# An antibody Fv against the BRCT domain of a Sorangium cellulosum DNA ligase

The target was the BRCT domain of DNA ligase from Sorangium cellulosum. The site took in both ends of the domain's chain, including its C-terminal helix, and a neighbouring patch of loop and strand. All structures and binding outcomes described here were computed predictions rather than measurements.

Target sequence: EAEGPLAGLTFCFTGAGARPRGELTHLVESSGGRVLNSVTKELNYLVIADVASTSSKAVKARKYGTKLITEDDLDKLIAERRGG

Starting Fv: VH: QVQLQQSDAELVKPGASVKISCKASGYDVTLYNMHWVKQKPEQGLEWIGYIIPDRGTTKYNEKFKGKATLTADKSSSTAYMQLNSLTSEDSAVYFCKMQWGGYWGQGTTLTVSS VL: DIVMTQSQKFMSTSLGNRVSVTCKASQNVNDYLAWFQQKPGQSPKTLIYSATTRASGVPDRFTGSGSGTDFTLTINNVQSEDLAEYFCQQYYRAPRTFGGGTKLEIK

Folding the sequences together gives this model.
Amino acid sequence: EAEGPLAGLTFCFTGAGARPRGELTHLVESSGGRVLNSVTKELNYLVIADVASTSSKAVKARKYGTKLITEDDLDKLIAERRGG
Amino acid sequence: QVQLQQSDAELVKPGASVKISCKASGYDVTLYNMHWVKQKPEQGLEWIGYIIPDRGTTKYNEKFKGKATLTADKSSSTAYMQLNSLTSEDSAVYFCKMQWGGYWGQGTTLTVSS
Amino acid sequence: DIVMTQSQKFMSTSLGNRVSVTCKASQNVNDYLAWFQQKPGQSPKTLIYSATTRASGVPDRFTGSGSGTDFTLTINNVQSEDLAEYFCQQYYRAPRTFGGGTKLEIK
Repeated sequence: EAEGPLAGLTFCFTGAGARPRGELTHLVESSGGRVLNSVTKELNYLVIADVASTSSKAVKARKYGTKLITEDDLDKLIAERRGG
Repeated sequence: QVQLQQSDAELVKPGASVKISCKASGYDVTLYNMHWVKQKPEQGLEWIGYIIPDRGTTKYNEKFKGKATLTADKSSSTAYMQLNSLTSEDSAVYFCKMQWGGYWGQGTTLTVSS
Repeated sequence: DIVMTQSQKFMSTSLGNRVSVTCKASQNVNDYLAWFQQKPGQSPKTLIYSATTRASGVPDRFTGSGSGTDFTLTINNVQSEDLAEYFCQQYYRAPRTFGGGTKLEIK
């Protein structure tokens, strides 16, 4: 079990993004992260297609202070964390 | 500018507990795992574990379960390591280290002496 | 646990020379390998991560090579300030483990 750059971090997705949900799930998991089906207080990041989203997940995330990031932000996060 | 500032050296008696702090500045502490490392002159470096300050998720080297407890206070950007039931084998320099970017604290020397 | 072995505990060299510090992993760690420099009385400093990538501010005379199980840190044009102990570390799988260190002496 490799750690990977996202080790210890949890992610959830909402909305239709540029990439298929399965591809995004694979990206997170292959980078050592975990994908959750819902927004809970333990969630680190909600990956959101549109920062203005009013989805139920986005509302919960804002309520819990969960970090909201885009798909591009996810790519940047992985690149930044690659260095050990 | 990333900085990790650790608490001062400790001289303690066997059986006591100690809590070492590591205050982070210059970055969002919630974004990166904070690692702890033990160094003894004769035995090299040992990884103790990490904490992710955002939600308090921890992972421990099995050798240190029960010995070390990692916590964090994200409002003060400070990670902590408590060491319990101290013996002379716990005398060492302890470092905190930010997971990515290669930044280390200056080290905290713990001396356990009767 | 993945054991990291640095077979040379001590190395001695002269200014301007080239030295190589080796590190072997007991199993494949891909490129999840870092090199650290520790000068006497100081905390470690990261030199190399991902086996070959220099950390910010590290002189280009330090280079890392290898992948899988066999890794090398090469110091070209050795300078007096390179007097230090050098450690490798794998971060492929927990527990993260370090090599035993190689102390470089400069005449």

H: and L: mark the Fv's heavy and light chains, and unprefixed residues belong to the target. Numbering is sequential along each chain and follows no antibody scheme. In each round a script made substitutions in the parent sequence, the best design up to that point.

## The C-terminal helix and the K41 loop

Round 1 made H:Y32F in CDR-H1, where the tyrosine had rested against R81. Against the target, this made for an essentially unchanged binder in the prediction, and the parent sequence stayed. The phenylalanine only grazed E80 and R81, and H:W100 lost contact with G83. The hydroxyl seemed to contribute little.

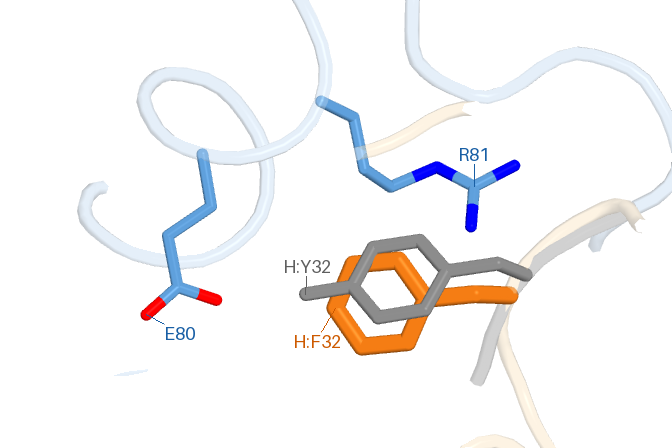
H:Y32F beside E80 and R81, with the old side chain in gray, the new one in orange and target residues in blue. These views use one predicted model apiece and draw its polar contacts as dashes; only those that persist from model to model count as bonds in the text.

Round 2 made H:R55K in CDR-H2. The arginine had lain along K41 and E42 and hydrogen-bonded to the backbone of K41 and L43. The variant was predicted to bind about as well as the parent sequence and was not kept. Lysine merely brushed K41 through N44, and the H:W100 contact with G83 again disappeared. The arginine's hydrogen bonds were apparently dispensable.

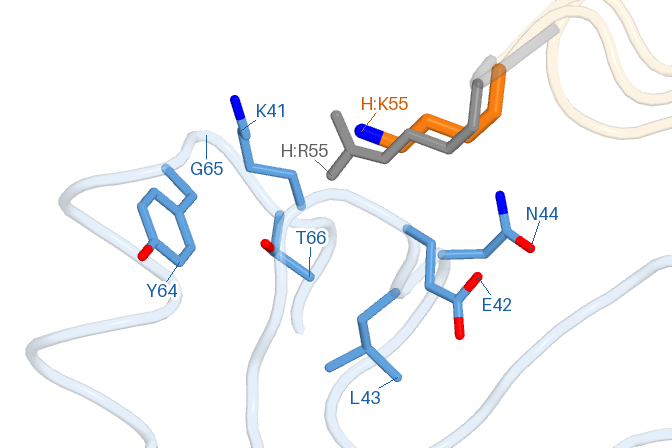
H:R55K with the K41 to N44 loop and Y64 to T66.

## CDR-H2 and CDR-L3

Round 3 combined H:R55K with L:Y91F and L:A94S in CDR-L3. H:R55 had held the K41 loop, L:Y91 had leaned on G84, and L:A94 had scarcely reached E3. The modelled interaction gained strength, and this variant became the parent sequence.

H:K55 hydrogen-bonded to the K41 backbone. L:F91 nestled against G4, P5, R82 and G84, while L:S94 met E1 and E3, and the two formed backbone-to-backbone hydrogen bonds with G4 and E1, respectively. H:Y50 engaged A7 and G8, though some contacts went, including the H:D54 bond to N44. Since H:R55K alone had been neutral, a closer fit of CDR-L3 to the N-terminus was a plausible cause, but neither light-chain substitution was isolated.

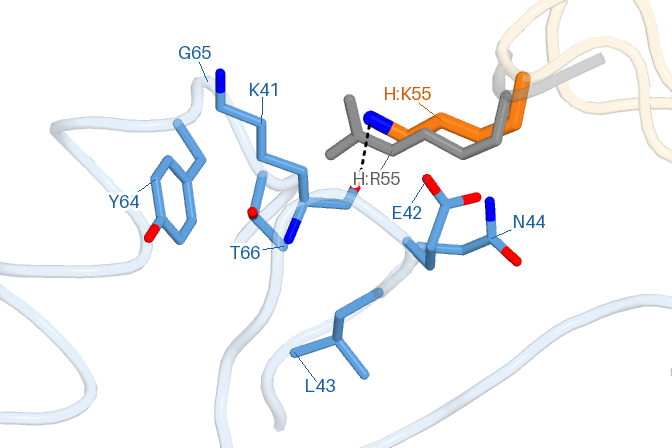
H:R55K in the round 3 variant, with K41 to N44 and Y64 to T66.

Round 4 paired H:I52L with the reversion L:F91Y. The isoleucine had sat against G8 and L9, and the phenylalanine between the target's two ends. The pair made for a far worse predicted binder and was dropped. The model could not place this Fv reliably, so there were no contacts to interpret. Different branching at H:52 or the restored hydroxyl at L:91 might have spoiled a close fit.

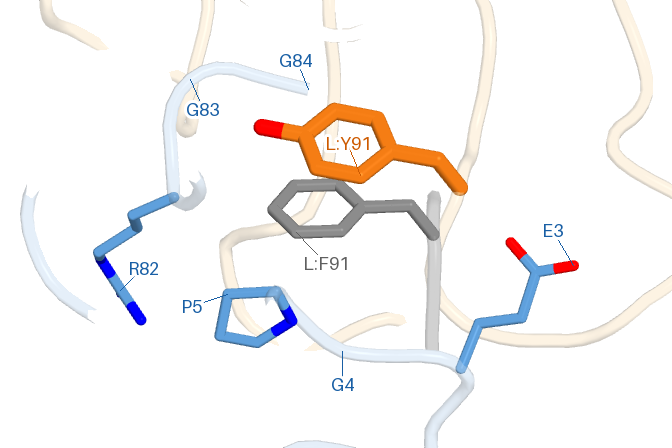
L:F91Y with E3 to P5 and R82 to G84.

## CDR-H3 and the end of the helix

Round 5 made H:G101R, replacing a glycine that had only skimmed E80. The variant was a stronger predicted binder and became the parent sequence. H:R101 formed a backbone-to-backbone hydrogen bond with E80, L:S50 formed another with R82, and H:K55 settled against E42. No salt bridge to E80 appeared, so the benefit may have come from replacing a flexible glycine and steadying the loop.

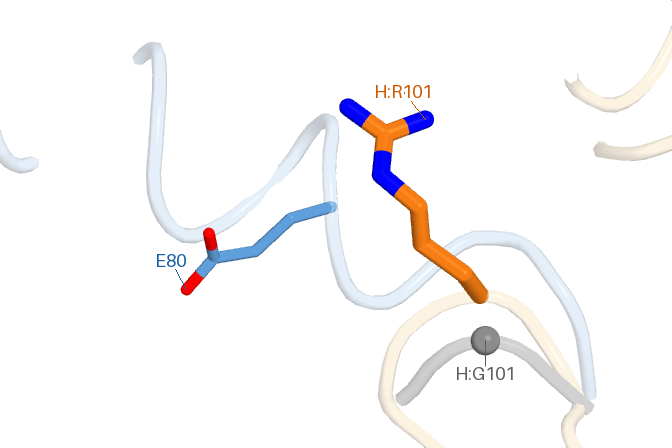
H:G101R next to E80.

Round 6 made H:R101M, exchanging the residue whose backbone had bonded to E80. The computed interaction kept roughly the same strength, and the arginine stayed. Methionine lay against E80 without that hydrogen bond. Its similar performance suggested that positive charge was unnecessary here.

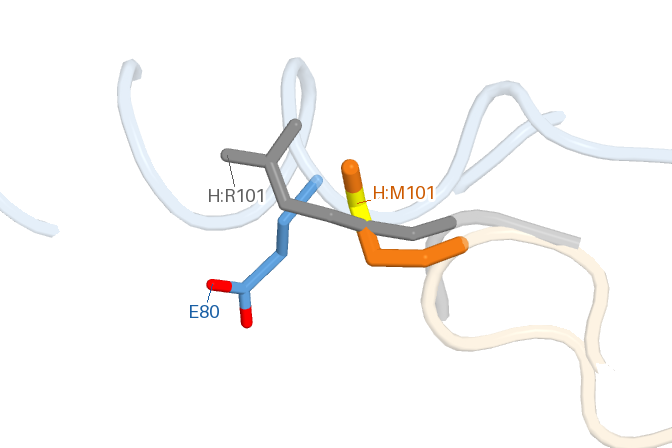
H:R101M next to E80.

Round 7 combined H:Y32F and H:W100R. In the parent sequence, the tyrosine had covered L77, E80 and R81, the tryptophan had rested on E80, and both had hydrogen-bonded to E80. The pair made for a better predicted binder and was carried forward.

H:F32 stayed against E80 and R81, and H:R100 formed a salt bridge with E80, although the L:S50 backbone bond to R82 was lost. Pairing opposite charges was the likeliest source of the gain, given the neutral result for H:Y32F in round 1, but H:W100R was never tested alone.

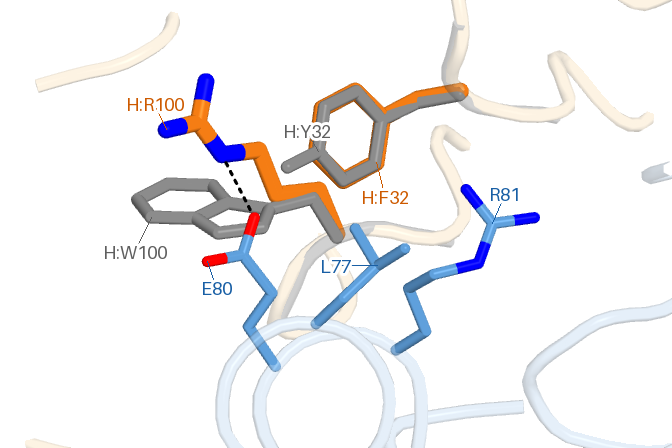
H:Y32F and H:W100R with L77, E80 and R81.

Round 8 paired H:V29I with H:Q99Y. The valine had made no lasting target contact, whereas the glutamine had touched G84 and hydrogen-bonded to the backbone of G4 and R81. The variant was a much weaker predicted binder and was discarded.

H:I29 also stayed clear of the target. H:Y99 contacted P5, R81 and G84 and bonded to the backbone of P5 and R81, while H:R101 lost its bond to E80. The bulky ring may have displaced CDR-H3, though an indirect effect of H:V29I could not be excluded.

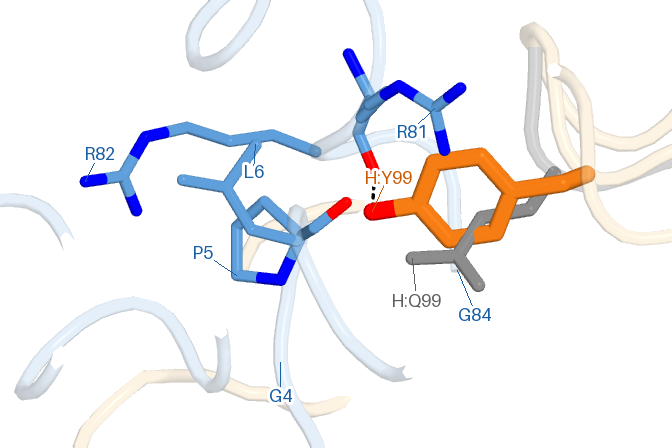
H:Q99Y among G4 to L6, R81, R82 and G84.

## The N-terminal loop and the C-terminal glycine

Round 9 made L:R96G. The arginine had linked the target's two ends through a salt bridge with E3 and a hydrogen bond to the G84 backbone. The modelled interaction lost strength, so the arginine was retained. Glycine made no stable contact, H:Y50 let go of A7 and G8, and H:K59 lost its bond to A2. New contacts elsewhere, such as H:T30 with K67, apparently could not replace a positive charge beside the acidic N-terminus.

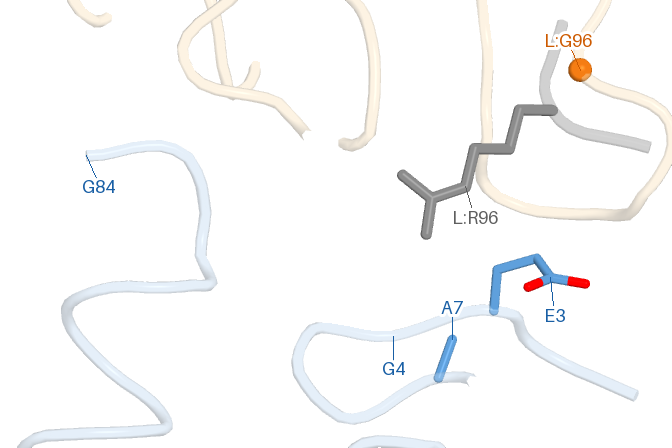
L:R96G with E3, G4, A7 and G84.

Round 10 made H:I52T, replacing the isoleucine that had lain against G8 and L9. This made for a far worse binder in the prediction, and the parent sequence stood. Threonine hardly reached G8 and no longer met L9, and H:Q99 lost contact with G84. Threonine branches like isoleucine but is smaller and polar, so it probably left this hydrophobic spot poorly covered.

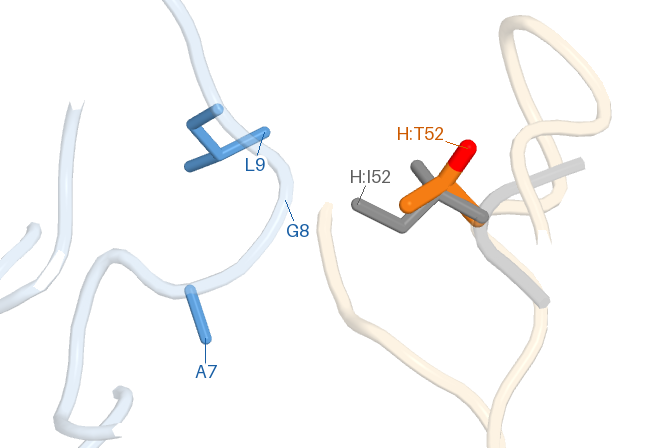
H:I52T facing A7, G8 and L9.

Round 11 made H:H35Q, where the histidine had only lightly touched G84. The variant was predicted to be a stronger binder and became the parent sequence. Glutamine hydrogen-bonded to the G84 backbone, while L:R96 gave up its own bond there. H:Q99, H:R100 and L:F91 gained contacts with R81, E80 and G83, respectively. The flexible amide probably reached the chain's end more easily than the ring had, letting the C-terminus sit more snugly.

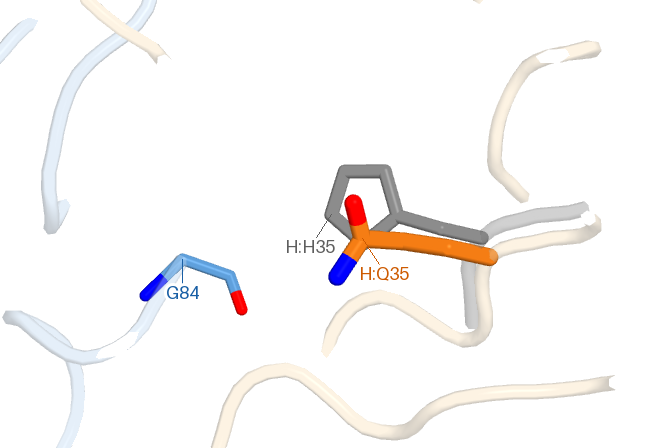
H:H35Q beside G84.

## The light-chain rim and CDR-H2

Round 12 made L:Y32N in CDR-L1. The tyrosine had covered G4 and P5 and hydrogen-bonded to the S30 backbone. The predicted interaction weakened, and the substitution was dropped. Asparagine formed no persistent contact, L:F91 lost G4 and P5, and H:Y50 lost A7. The large ring had probably helped hold the N-terminal loop in place for its neighbours.

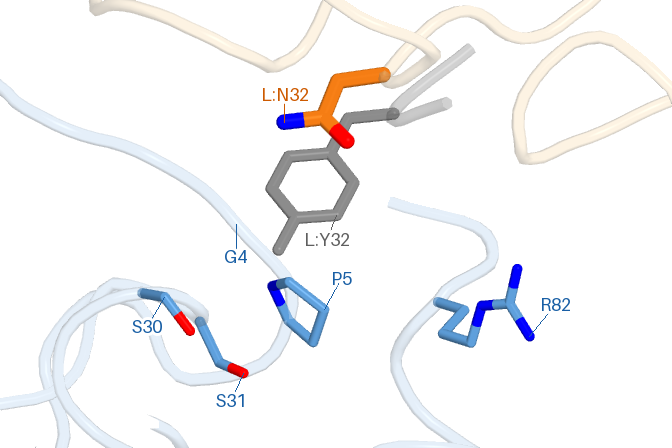
L:Y32N with G4, P5, S30, S31 and R82.

Round 13 made L:S94K. The serine had touched E1 and E3, with a backbone-to-backbone bond to E1 and a hydrogen bond to E3. The computed result was an essentially unchanged binder, and serine remained. Lysine kept all but the hydrogen bond to E3 and formed no salt bridge with either glutamate. This position appeared to work mainly through its backbone.

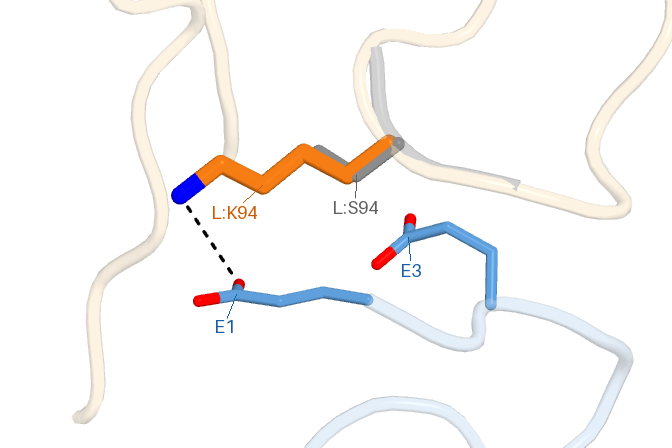
L:S94K beside E1 and E3.

Round 14 made L:S50R in CDR-L2, where the serine had rested against R82. The variant was a far weaker predicted binder and was not kept. Arginine still contacted R82, while L:F91 lost G83 and L:R96 regained its bond to G84. These small shifts did not explain so large a drop, but crowding and repulsion between the two arginines were plausible causes.

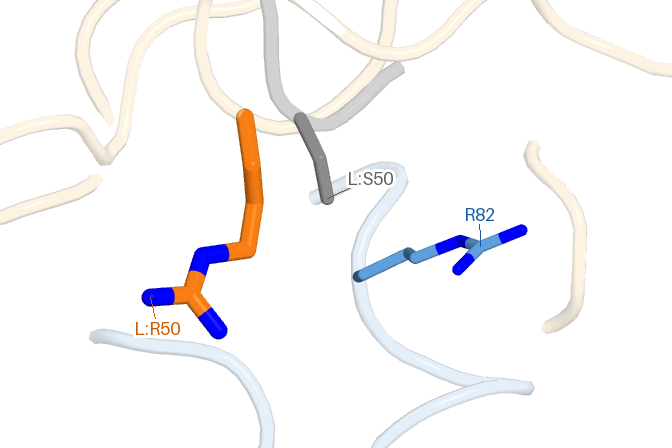
L:S50R next to R82.

Round 15 paired H:Y50V with L:S50K. The tyrosine had lain on A7 and hydrogen-bonded to the G8 backbone, and the serine had touched R82. The predicted interaction lost a great deal of strength, and the parent sequence stayed. No trustworthy arrangement of the complex emerged. Valine lacked the tyrosine's reach and hydroxyl, and lysine again brought a positive charge towards R82, so either or both could have been responsible.

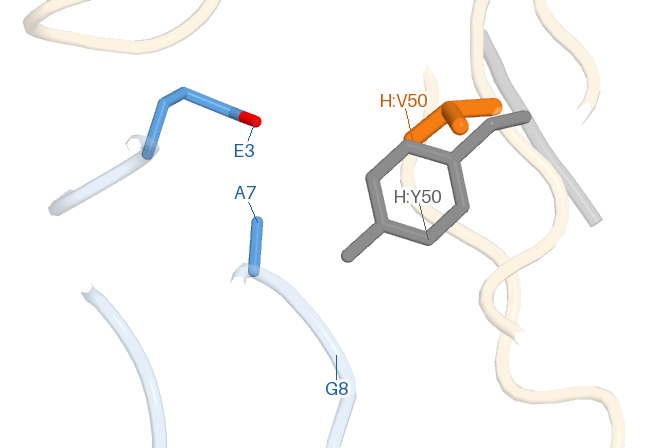
H:Y50V laid onto the parent sequence's pose, with E3, A7 and G8.

## The resulting interface

The best design was the round 11 variant, carrying H:Y32F, H:H35Q, H:R55K, H:W100R, H:G101R, L:Y91F and L:A94S. It was predicted to bind far better than the starting Fv, with a confidently modelled interface.

Final Fv: VH: QVQLQQSDAELVKPGASVKISCKASGYDVTLFNMQWVKQKPEQGLEWIGYIIPDKGTTKYNEKFKGKATLTADKSSSTAYMQLNSLTSEDSAVYFCKMQRRGYWGQGTTLTVSS VL: DIVMTQSQKFMSTSLGNRVSVTCKASQNVNDYLAWFQQKPGQSPKTLIYSATTRASGVPDRFTGSGSGTDFTLTINNVQSEDLAEYFCQQFYRSPRTFGGGTKLEIK

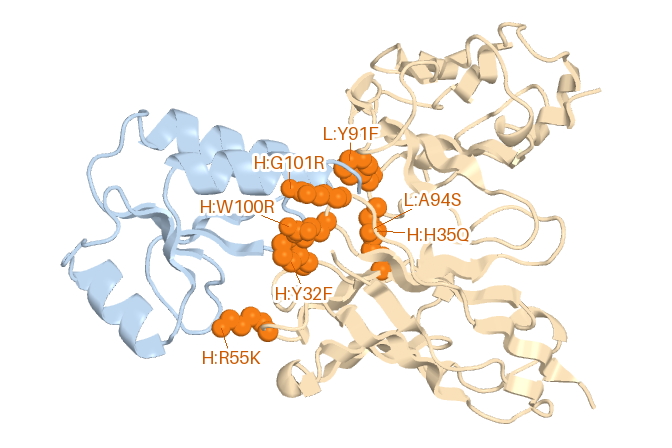
The final complex, with the target in pale blue, the Fv in pale orange and side chains that differ from the start as orange spheres.

## What the predictions favored

The predictions favored a binder that held both ends of the target together. At the N-terminus, this meant a positive side chain at L:96 for E3, an aromatic ring at L:32 over G4 and P5, and hydrophobic isoleucine at H:52 against G8 and L9. L:F91 and H:Y50 completed that surface, although neither was varied alone.

At the C-terminus, the preferred designs had glutamine at H:35 to bond with the G84 backbone, arginine at H:100 to pair with E80, and a longer residue in place of glycine at H:101, where arginine and methionine served about equally. They also retained the H:Q99 amide between the two ends and a small serine at L:50. H:32, H:55 and L:94 tolerated the alternatives tried.

The predictions argued against shrinking L:96, L:32 or H:52, and against a long positive side chain at L:50 facing R82. With less certainty, because these came only in pairs, they also disfavored a bulky ring at H:99, leucine at H:52, tyrosine at L:91 and valine at H:50.